Client: My target is the glycosyltransferase 28 domain protein from Sphingobium: MILVTVGTQLPFDRLIRAMDALAPSLGQPVFAQVGKGKFRPRNMEWQATLEASEFDRLLNRASLIVSHAGTGTILLAQNMRKPLVIMARRSSLGEHRNDHQVATAKQMAGRPGVHVAETVDDLAPAIAIASREEVEAAIPSQREQLKAAIREFVG

My starting design is an 88-residue minibinder: MKIIKKLRKKVKKLEKKLKNGDDDGALMIFFEILMVIEDEDIDIDELEEFLDDEGYKILKKIKKNPDEATIDDFVQLGLLVIKSIIKS

In silico complex, binder last:
């Protein structure tokens, strides 16, 4: 299944509408976390918010993730070796108060398993590429370094 | 302060994971903390008053030049938020 997530606090109806229109043609079930968006999907299952256990279950089942360009979401998908298609929120469209997600998407664009859709027309091609991809494991030393840093800051 | 209460709850869960030797689980909660900090279009000025000087510098960099903020900046901010919550 494809998991679509836009977080819980900001609308991202541009992405949700586009994924709803694509869902009948994607060849697998689509589930969307729509957050505070006003658009209600007609062609895919959705919820506004997900409990942590249900999010984890959907994330484990997902063959591909489509999301906003949030740093936490991107790092989580990479840690789980899930192919990822990201679209950045844009301040010019009232989606975010700044364009930080655009900068995040730019920084992540070269990473294994990460695909950037700059416009809604980019989504179908990006999903097609990502669906055929087997994501390489994150470099173990980078993951271990972050875990060690977390333990150091707690300790 | 709503963001600080949410972050305190997640840091308590992260501490419990570390105490139980579940470093993979702690890493997952760390990413959730980043999601809280980044995904909400909230006034992160609440974090400014909470953070130490190092955390304030990174937060100020992100706010002033969001187009130049790096993923490492957000990772460091997340670590410094955890530090501040534990020391508070």
């Amino acid at each position: 299944m494809i998991l679509v997530t836009v977080g819980t606090q900001l609308p991202f109806d541009r992405l949700i509408r586009a994924m709803d229109a694509l869902a009948p043609s994607l060849g697998q079930p689509v589930f969307a976390q729509v957050g505070k968006g006003k658009f209600r999907p007609r062609n895919m299952e959705w919820q506004a918010t997900l409990e942590a256990s249900e999010f984890d279950r959907l994330l484990n089942r997902a063959s591909l993730i489509v999301s906003h360009a949030g740093t936490g979401t991107i790092l989580l998908a990479q840690n789980m070796r899930k192919p990822l298609v990201i679209m950045a929120r844009r301040s010019s469209l009232g989606e975010h108060r700044n364009d930080h997600q655009v900068a995040t998407a730019k920084q992540m664009a070269g990473r294994p398993g990460v695909h950037v859709a700059e416009t809604v027309d980019d989504l179908a091609p990006a999903i097609a590429i990502a669906s055929r991809e087997e994501v390489e494991a994150a470099i173990p030393s980078q993951r271990e370094q972050l875990k060690a840093a977390i333990r150091e800051f707690v300790g | 302060m709503k963001i600080i209460k949410k972050l305190r709850k997640k840091v308590k869960k992260l501490e419990k994971k570390l105490k139980n030797g579940d470093d993979d689980g702690a890493l997952m909660i760390f990413f959730e903390i980043l999601m809280v900090i980044e995904d909400e279009d909230i006034d992160i000025d609440e974090l400014e008053e909470f953070l130490d000087d190092e955390g304030y510098k990174i937060l100020k960099k992100i706010k002033k030049n969001p187009d130049e903020a790096t993923i490492d900046d957000f990772v460091q901010l997340g670590l410094l938020v955890i530090k501040s919550i534990i020391k508070s």

Where does it sit?

Consultant: Binder helices 1, 2 and 5 cover a hydrophobic surface including target L75, L76, L146, I150 and F153. Acidic binder residues pair with target R97, R143, K147 and R151. All structures and outcomes here are computed predictions, untested by experiment.

Client: Binder I82, in helix 5, grazes target V154. Would you expect I82R to destabilise the complex?

Consultant: No, stability likely stays the same. Arginine lies against target I150 and hydrogen bonds to its backbone, but binder helix 1 loses some packing, perhaps cancelling the gain.

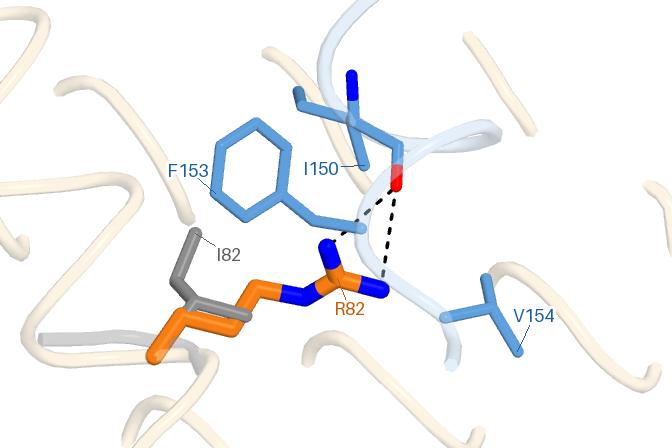
I82R near target I150, F153 and V154, with the old side chain gray, the new one orange and target residues blue. The close-ups each come from a single predicted structure, whose polar contacts are dashed; the text goes by what most predictions agree on, which may be fewer bonds.

Client: Binder F31, in helix 2, nestles among target L75, L76, N79 and L146. Binder D41, in helix 3, touches target L10 and forms a salt bridge with target R97. Does F31H with D41Y leave affinity intact?

Consultant: No, predicted affinity drops. Histidine keeps only target L75 and L76, while tyrosine trades the salt bridge for contact with target H96 and a backbone hydrogen bond. Either could be responsible.

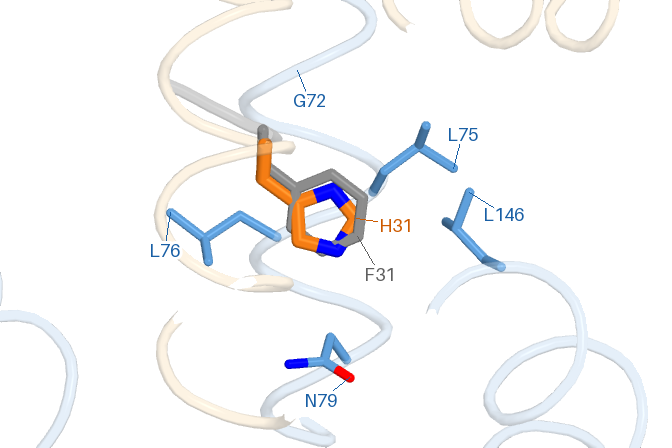
F31H among target G72, L75, L76, N79 and L146.

Client: Binder L34, in helix 2, lightly touches target G72 and L75. Would L34F be a step backward?

Consultant: Yes, modelled binding worsens sharply. The ring presses against both residues, so lost contact is no explanation. It may be too bulky here.

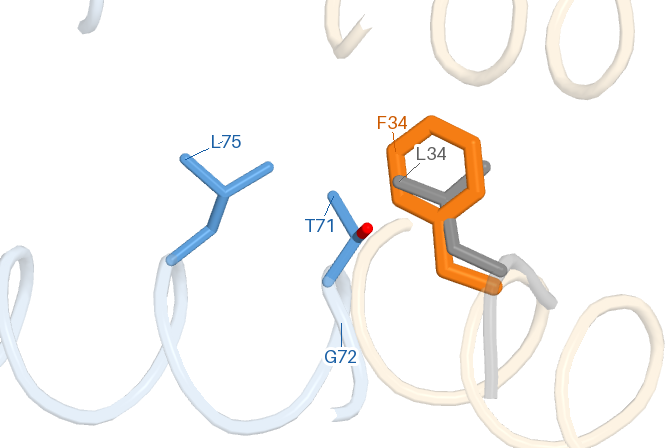
L34F beside target T71, G72 and L75.

Client: Binder L27, in helix 2, rests against target R143, L146 and K147. Would L27D destabilise the complex, together with D41W at the bridge to target R97?

Consultant: Yes, it is likely destabilised. Aspartate pairs with target R143 but leaves target L146, and tryptophan loses the old bridge, merely brushing target N98. Burying a charge may be costly, though neither substitution is isolated.

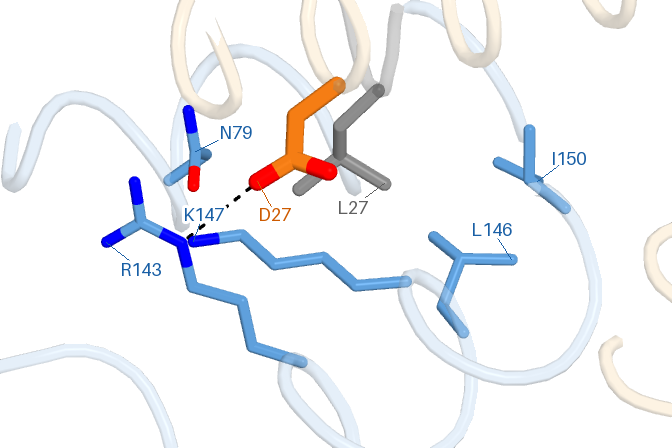
L27D near target R143, L146 and K147.

Client: Does F31H alone, in that leucine-lined pocket, leave affinity intact?

Consultant: No, computed affinity falls. Histidine retains target L75, L76 and N79 but loses target L146, suggesting this pocket prefers a larger, less polar ring.

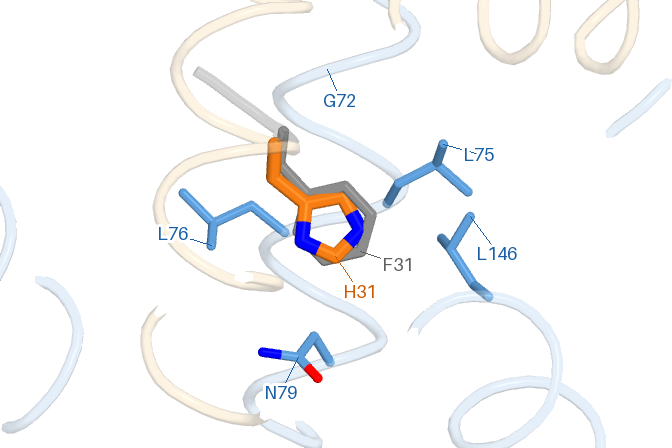
F31H with target L75, L76, N79 and L146.

Client: Binder loop residue D67 skims target D99 and A103. Would D67A be a step backward?

Consultant: No, the prediction is more like standing still. Alanine only skims target A103, so this position probably contributes little.

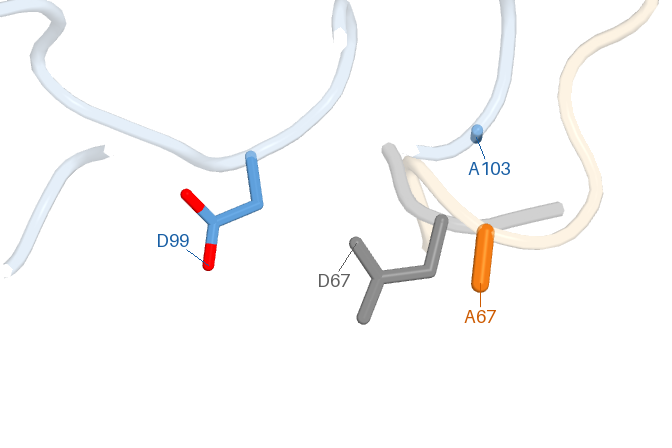
D67A beside target D99 and A103.

Client: Binder E15, in helix 1, just reaches target V154. Would E15Q destabilise the complex, combined with D41N beside target L10 and R97?

Consultant: No, stability is likely unchanged. Glutamine settles against target V154, and asparagine keeps target L10 without the salt bridge. That bridge may be dispensable, unless glutamine compensates.

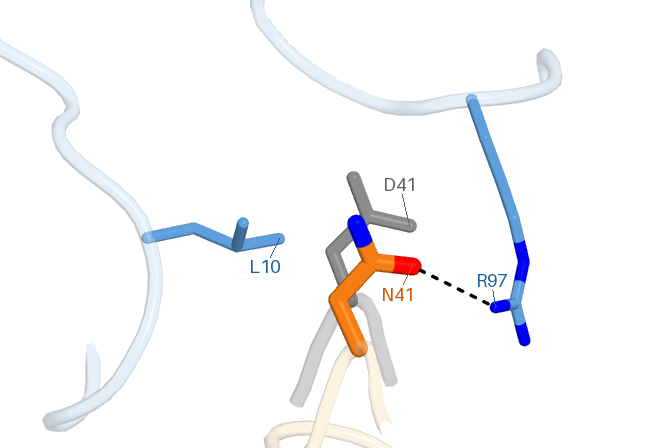
D41N beside target L10 and R97.

Client: Binder D24, in helix 2, pairs with target R143 and K147. Binder loop residue P66 touches target N98, and its backbone hydrogen bonds to target H100. Does affinity survive D24W with P66L?

Consultant: No, predicted affinity drops steeply. Tryptophan meets target N79 and R143, and leucine meets target N98 and H100, but both salt bridges and the hydrogen bond disappear. Added bulk apparently cannot replace them, although the blame cannot be divided.

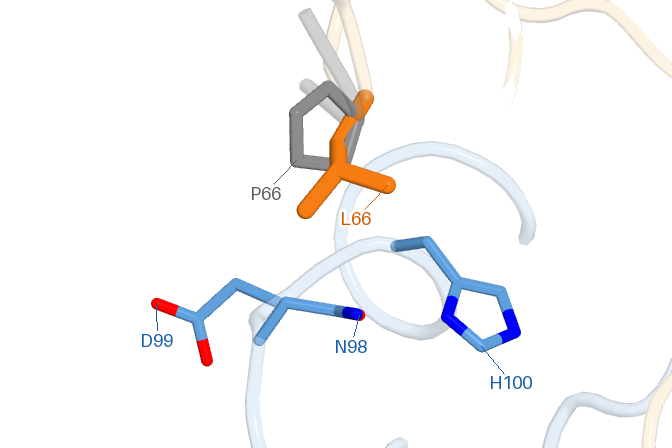
P66L near target N98, D99 and H100.

Client: Binder K6, in helix 1, grazes target Q9, and the backbone of binder I42, in helix 3, hydrogen bonds to target R97. Would K6R with I42F be a setback?

Consultant: No, expected binding hardly moves. Both new residues make only glancing contact. That hydrogen bond goes, perhaps offset by one from binder D39 to the backbone of target T8.

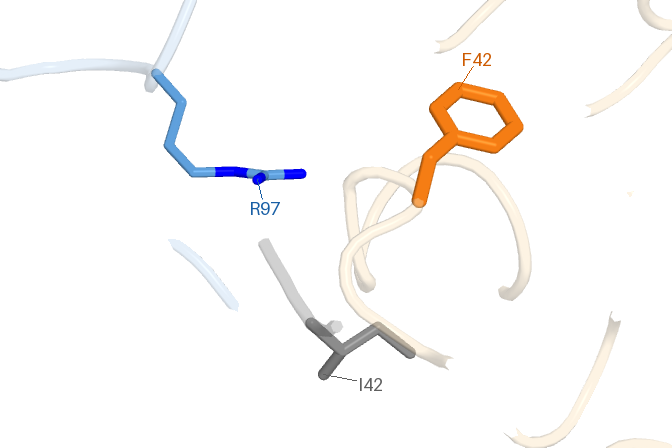
I42F near target R97, with the old binder laid onto the new pose.

Client: Binder loop residue G21 brushes target R151. Binder E38, in helix 2, touches target G70 and hydrogen bonds to target T71 and H100. Would G21K with E38L destabilise the complex?

Consultant: Yes, it is likely less stable. Lysine stays peripheral, while leucine touches target T71 without the hydrogen bonds, and binder I71 loses its bond to target Q107. Losing glutamate's polar anchoring is a plausible, unproven cause.

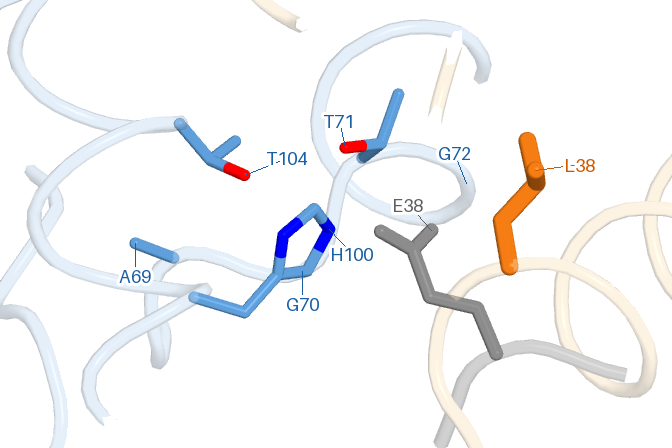
E38L among target G70, T71, G72 and H100.

Client: In helix 3, binder D41 bridges to target R97, which binder D43 scarcely reaches. Does D41E with D43V leave affinity intact?

Consultant: Yes, predicted affinity is intact. Glutamate keeps the bridge and adds hydrogen bonds to target R97, while valine makes no lasting contact. The extra bonds bring no evident benefit, so the starting sequence remains the best design so far.

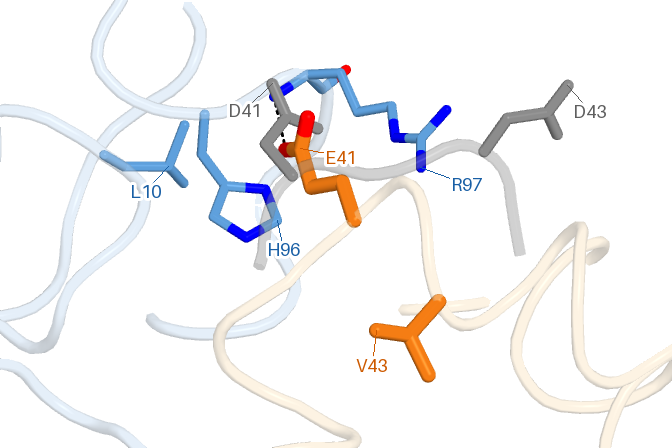
D41E and D43V with target L10, H96 and R97.

Client: Binder loop residue E40 leans on target Q9. Would E40Y be a step backward?

Consultant: No, a predicted step forward. Tyrosine both lies against target Q9 and hydrogen bonds to it, while binder D39 engages target G7 and T8. A ring with a polar tip may help seat this edge. This becomes the best design so far.

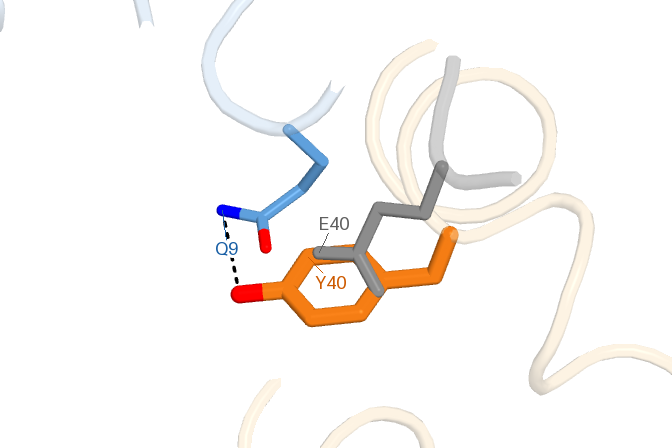
E40Y beside target Q9.

Client: Binder K83, in helix 5, lies against target F153. Keeping E40Y, would K83R destabilise the complex, together with F31H in the leucine-lined pocket?

Consultant: Yes, it is likely destabilised. Arginine keeps target F153, but histidine again loses target L146, and binder D41 loses its bonds to target R97. F31H is the likelier culprit, given its effect alone. Neither substitution is kept.

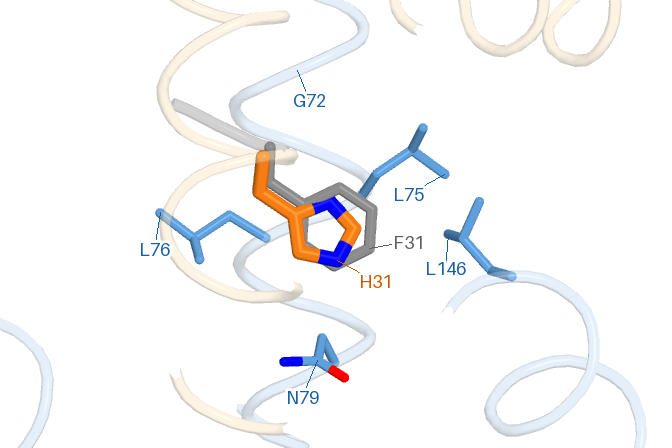
F31H surrounded by target G72, L75, L76, N79 and L146.

Client: Binder I42 now only grazes target R97. Does I42D, with K83R beside target F153, leave affinity intact?

Consultant: Predicted affinity actually increases. Aspartate brushes target L10 and R97, and arginine stays on target F153. These contacts don't explain the gain, though an acid near target R97 might help electrostatically. Both substitutions join E40Y in the best design so far.

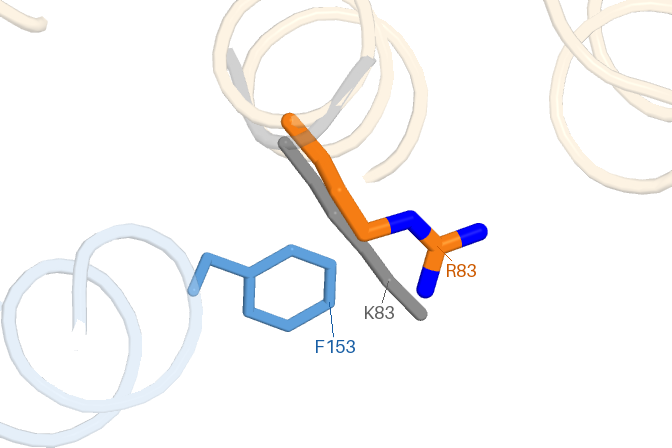
K83R beside target F153.

Client: Binder E32, in helix 2, sits near the similarly charged target D56. Binder I71, in helix 5, touches target L75, Q107 and M108. Would E32K with I71V be a step backward?

Consultant: No, modelled binding improves. Lysine forms a salt bridge with target D56. Valine touches target T71 and M108, retaining a backbone hydrogen bond to target Q107. Turning repulsion into attraction is a plausible reason, but valine's share is unknown. Both are kept.

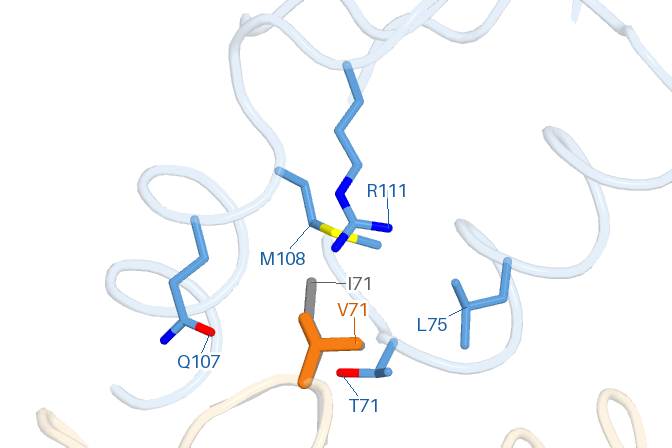
I71V among target T71, L75, Q107, M108 and R111.

Client: Binder D67 skims target D99, H100 and A103, and the backbone of binder A69, in the same loop, bonds to target Q107. Would D67N with A69V destabilise the complex?

Consultant: No, stability likely holds steady. Valine keeps that bond and adds contact with target H100, while asparagine remains peripheral. Extra packing here seems to offer little, and neither is kept.

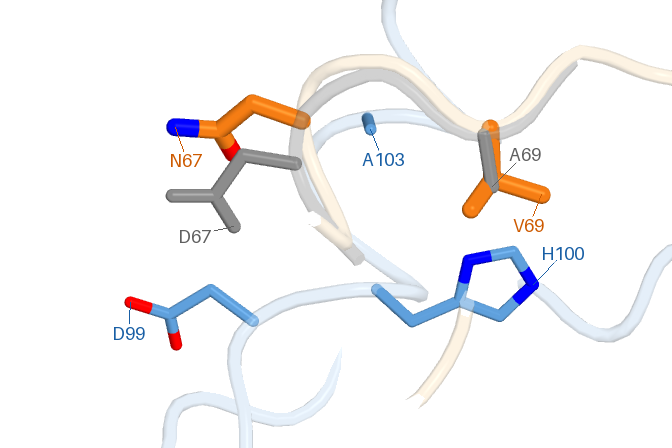
D67N and A69V near target D99, H100 and A103.

Client: Which design is best overall?

Consultant: The one carrying E32K, E40Y, I42D, I71V and K83R: MKIIKKLRKKVKKLEKKLKNGDDDGALMIFFKILMVIEDYDDDIDELEEFLDDEGYKILKKIKKNPDEATVDDFVQLGLLVIRSIIKS

It is predicted to bind far better than the start, with a confidently modelled interface.

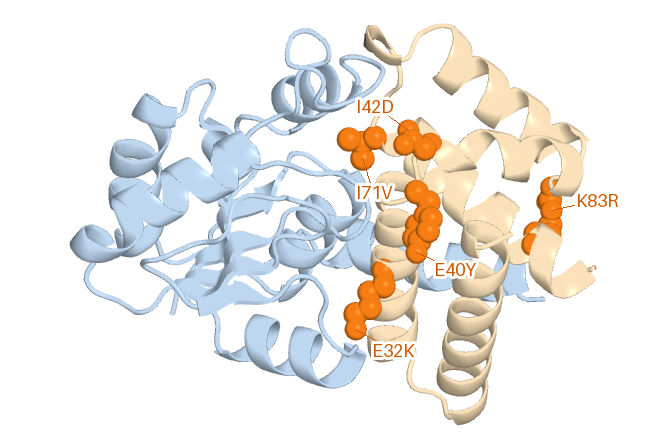
The final complex, with the target pale blue, the binder pale orange and side chains that differ from the start as orange spheres.

Client: So what does this target want from a binder?

Consultant: The predictions favor a hydrophobic core with leucine at binder positions 27 and 34 and phenylalanine at 31, reaching target L146. Around it, they favor keeping binder D24 against target R143 and K147, binder E38 hydrogen bonding around target T71, and binder P66 beside target N98.

At the edges, they favor binder Y40 against target Q9. They also favor binder K32, facing target D56, together with binder V71, and binder D42 together with R83, although each is supported only as a pair. Binder positions 41, 67 and 82 tolerate some change.

They argue against histidine at binder position 31 and phenylalanine at 34. Less certainly, because those substitutions come in pairs, they discourage an acid at 27 or hydrophobic replacements at 24, 38 and 66.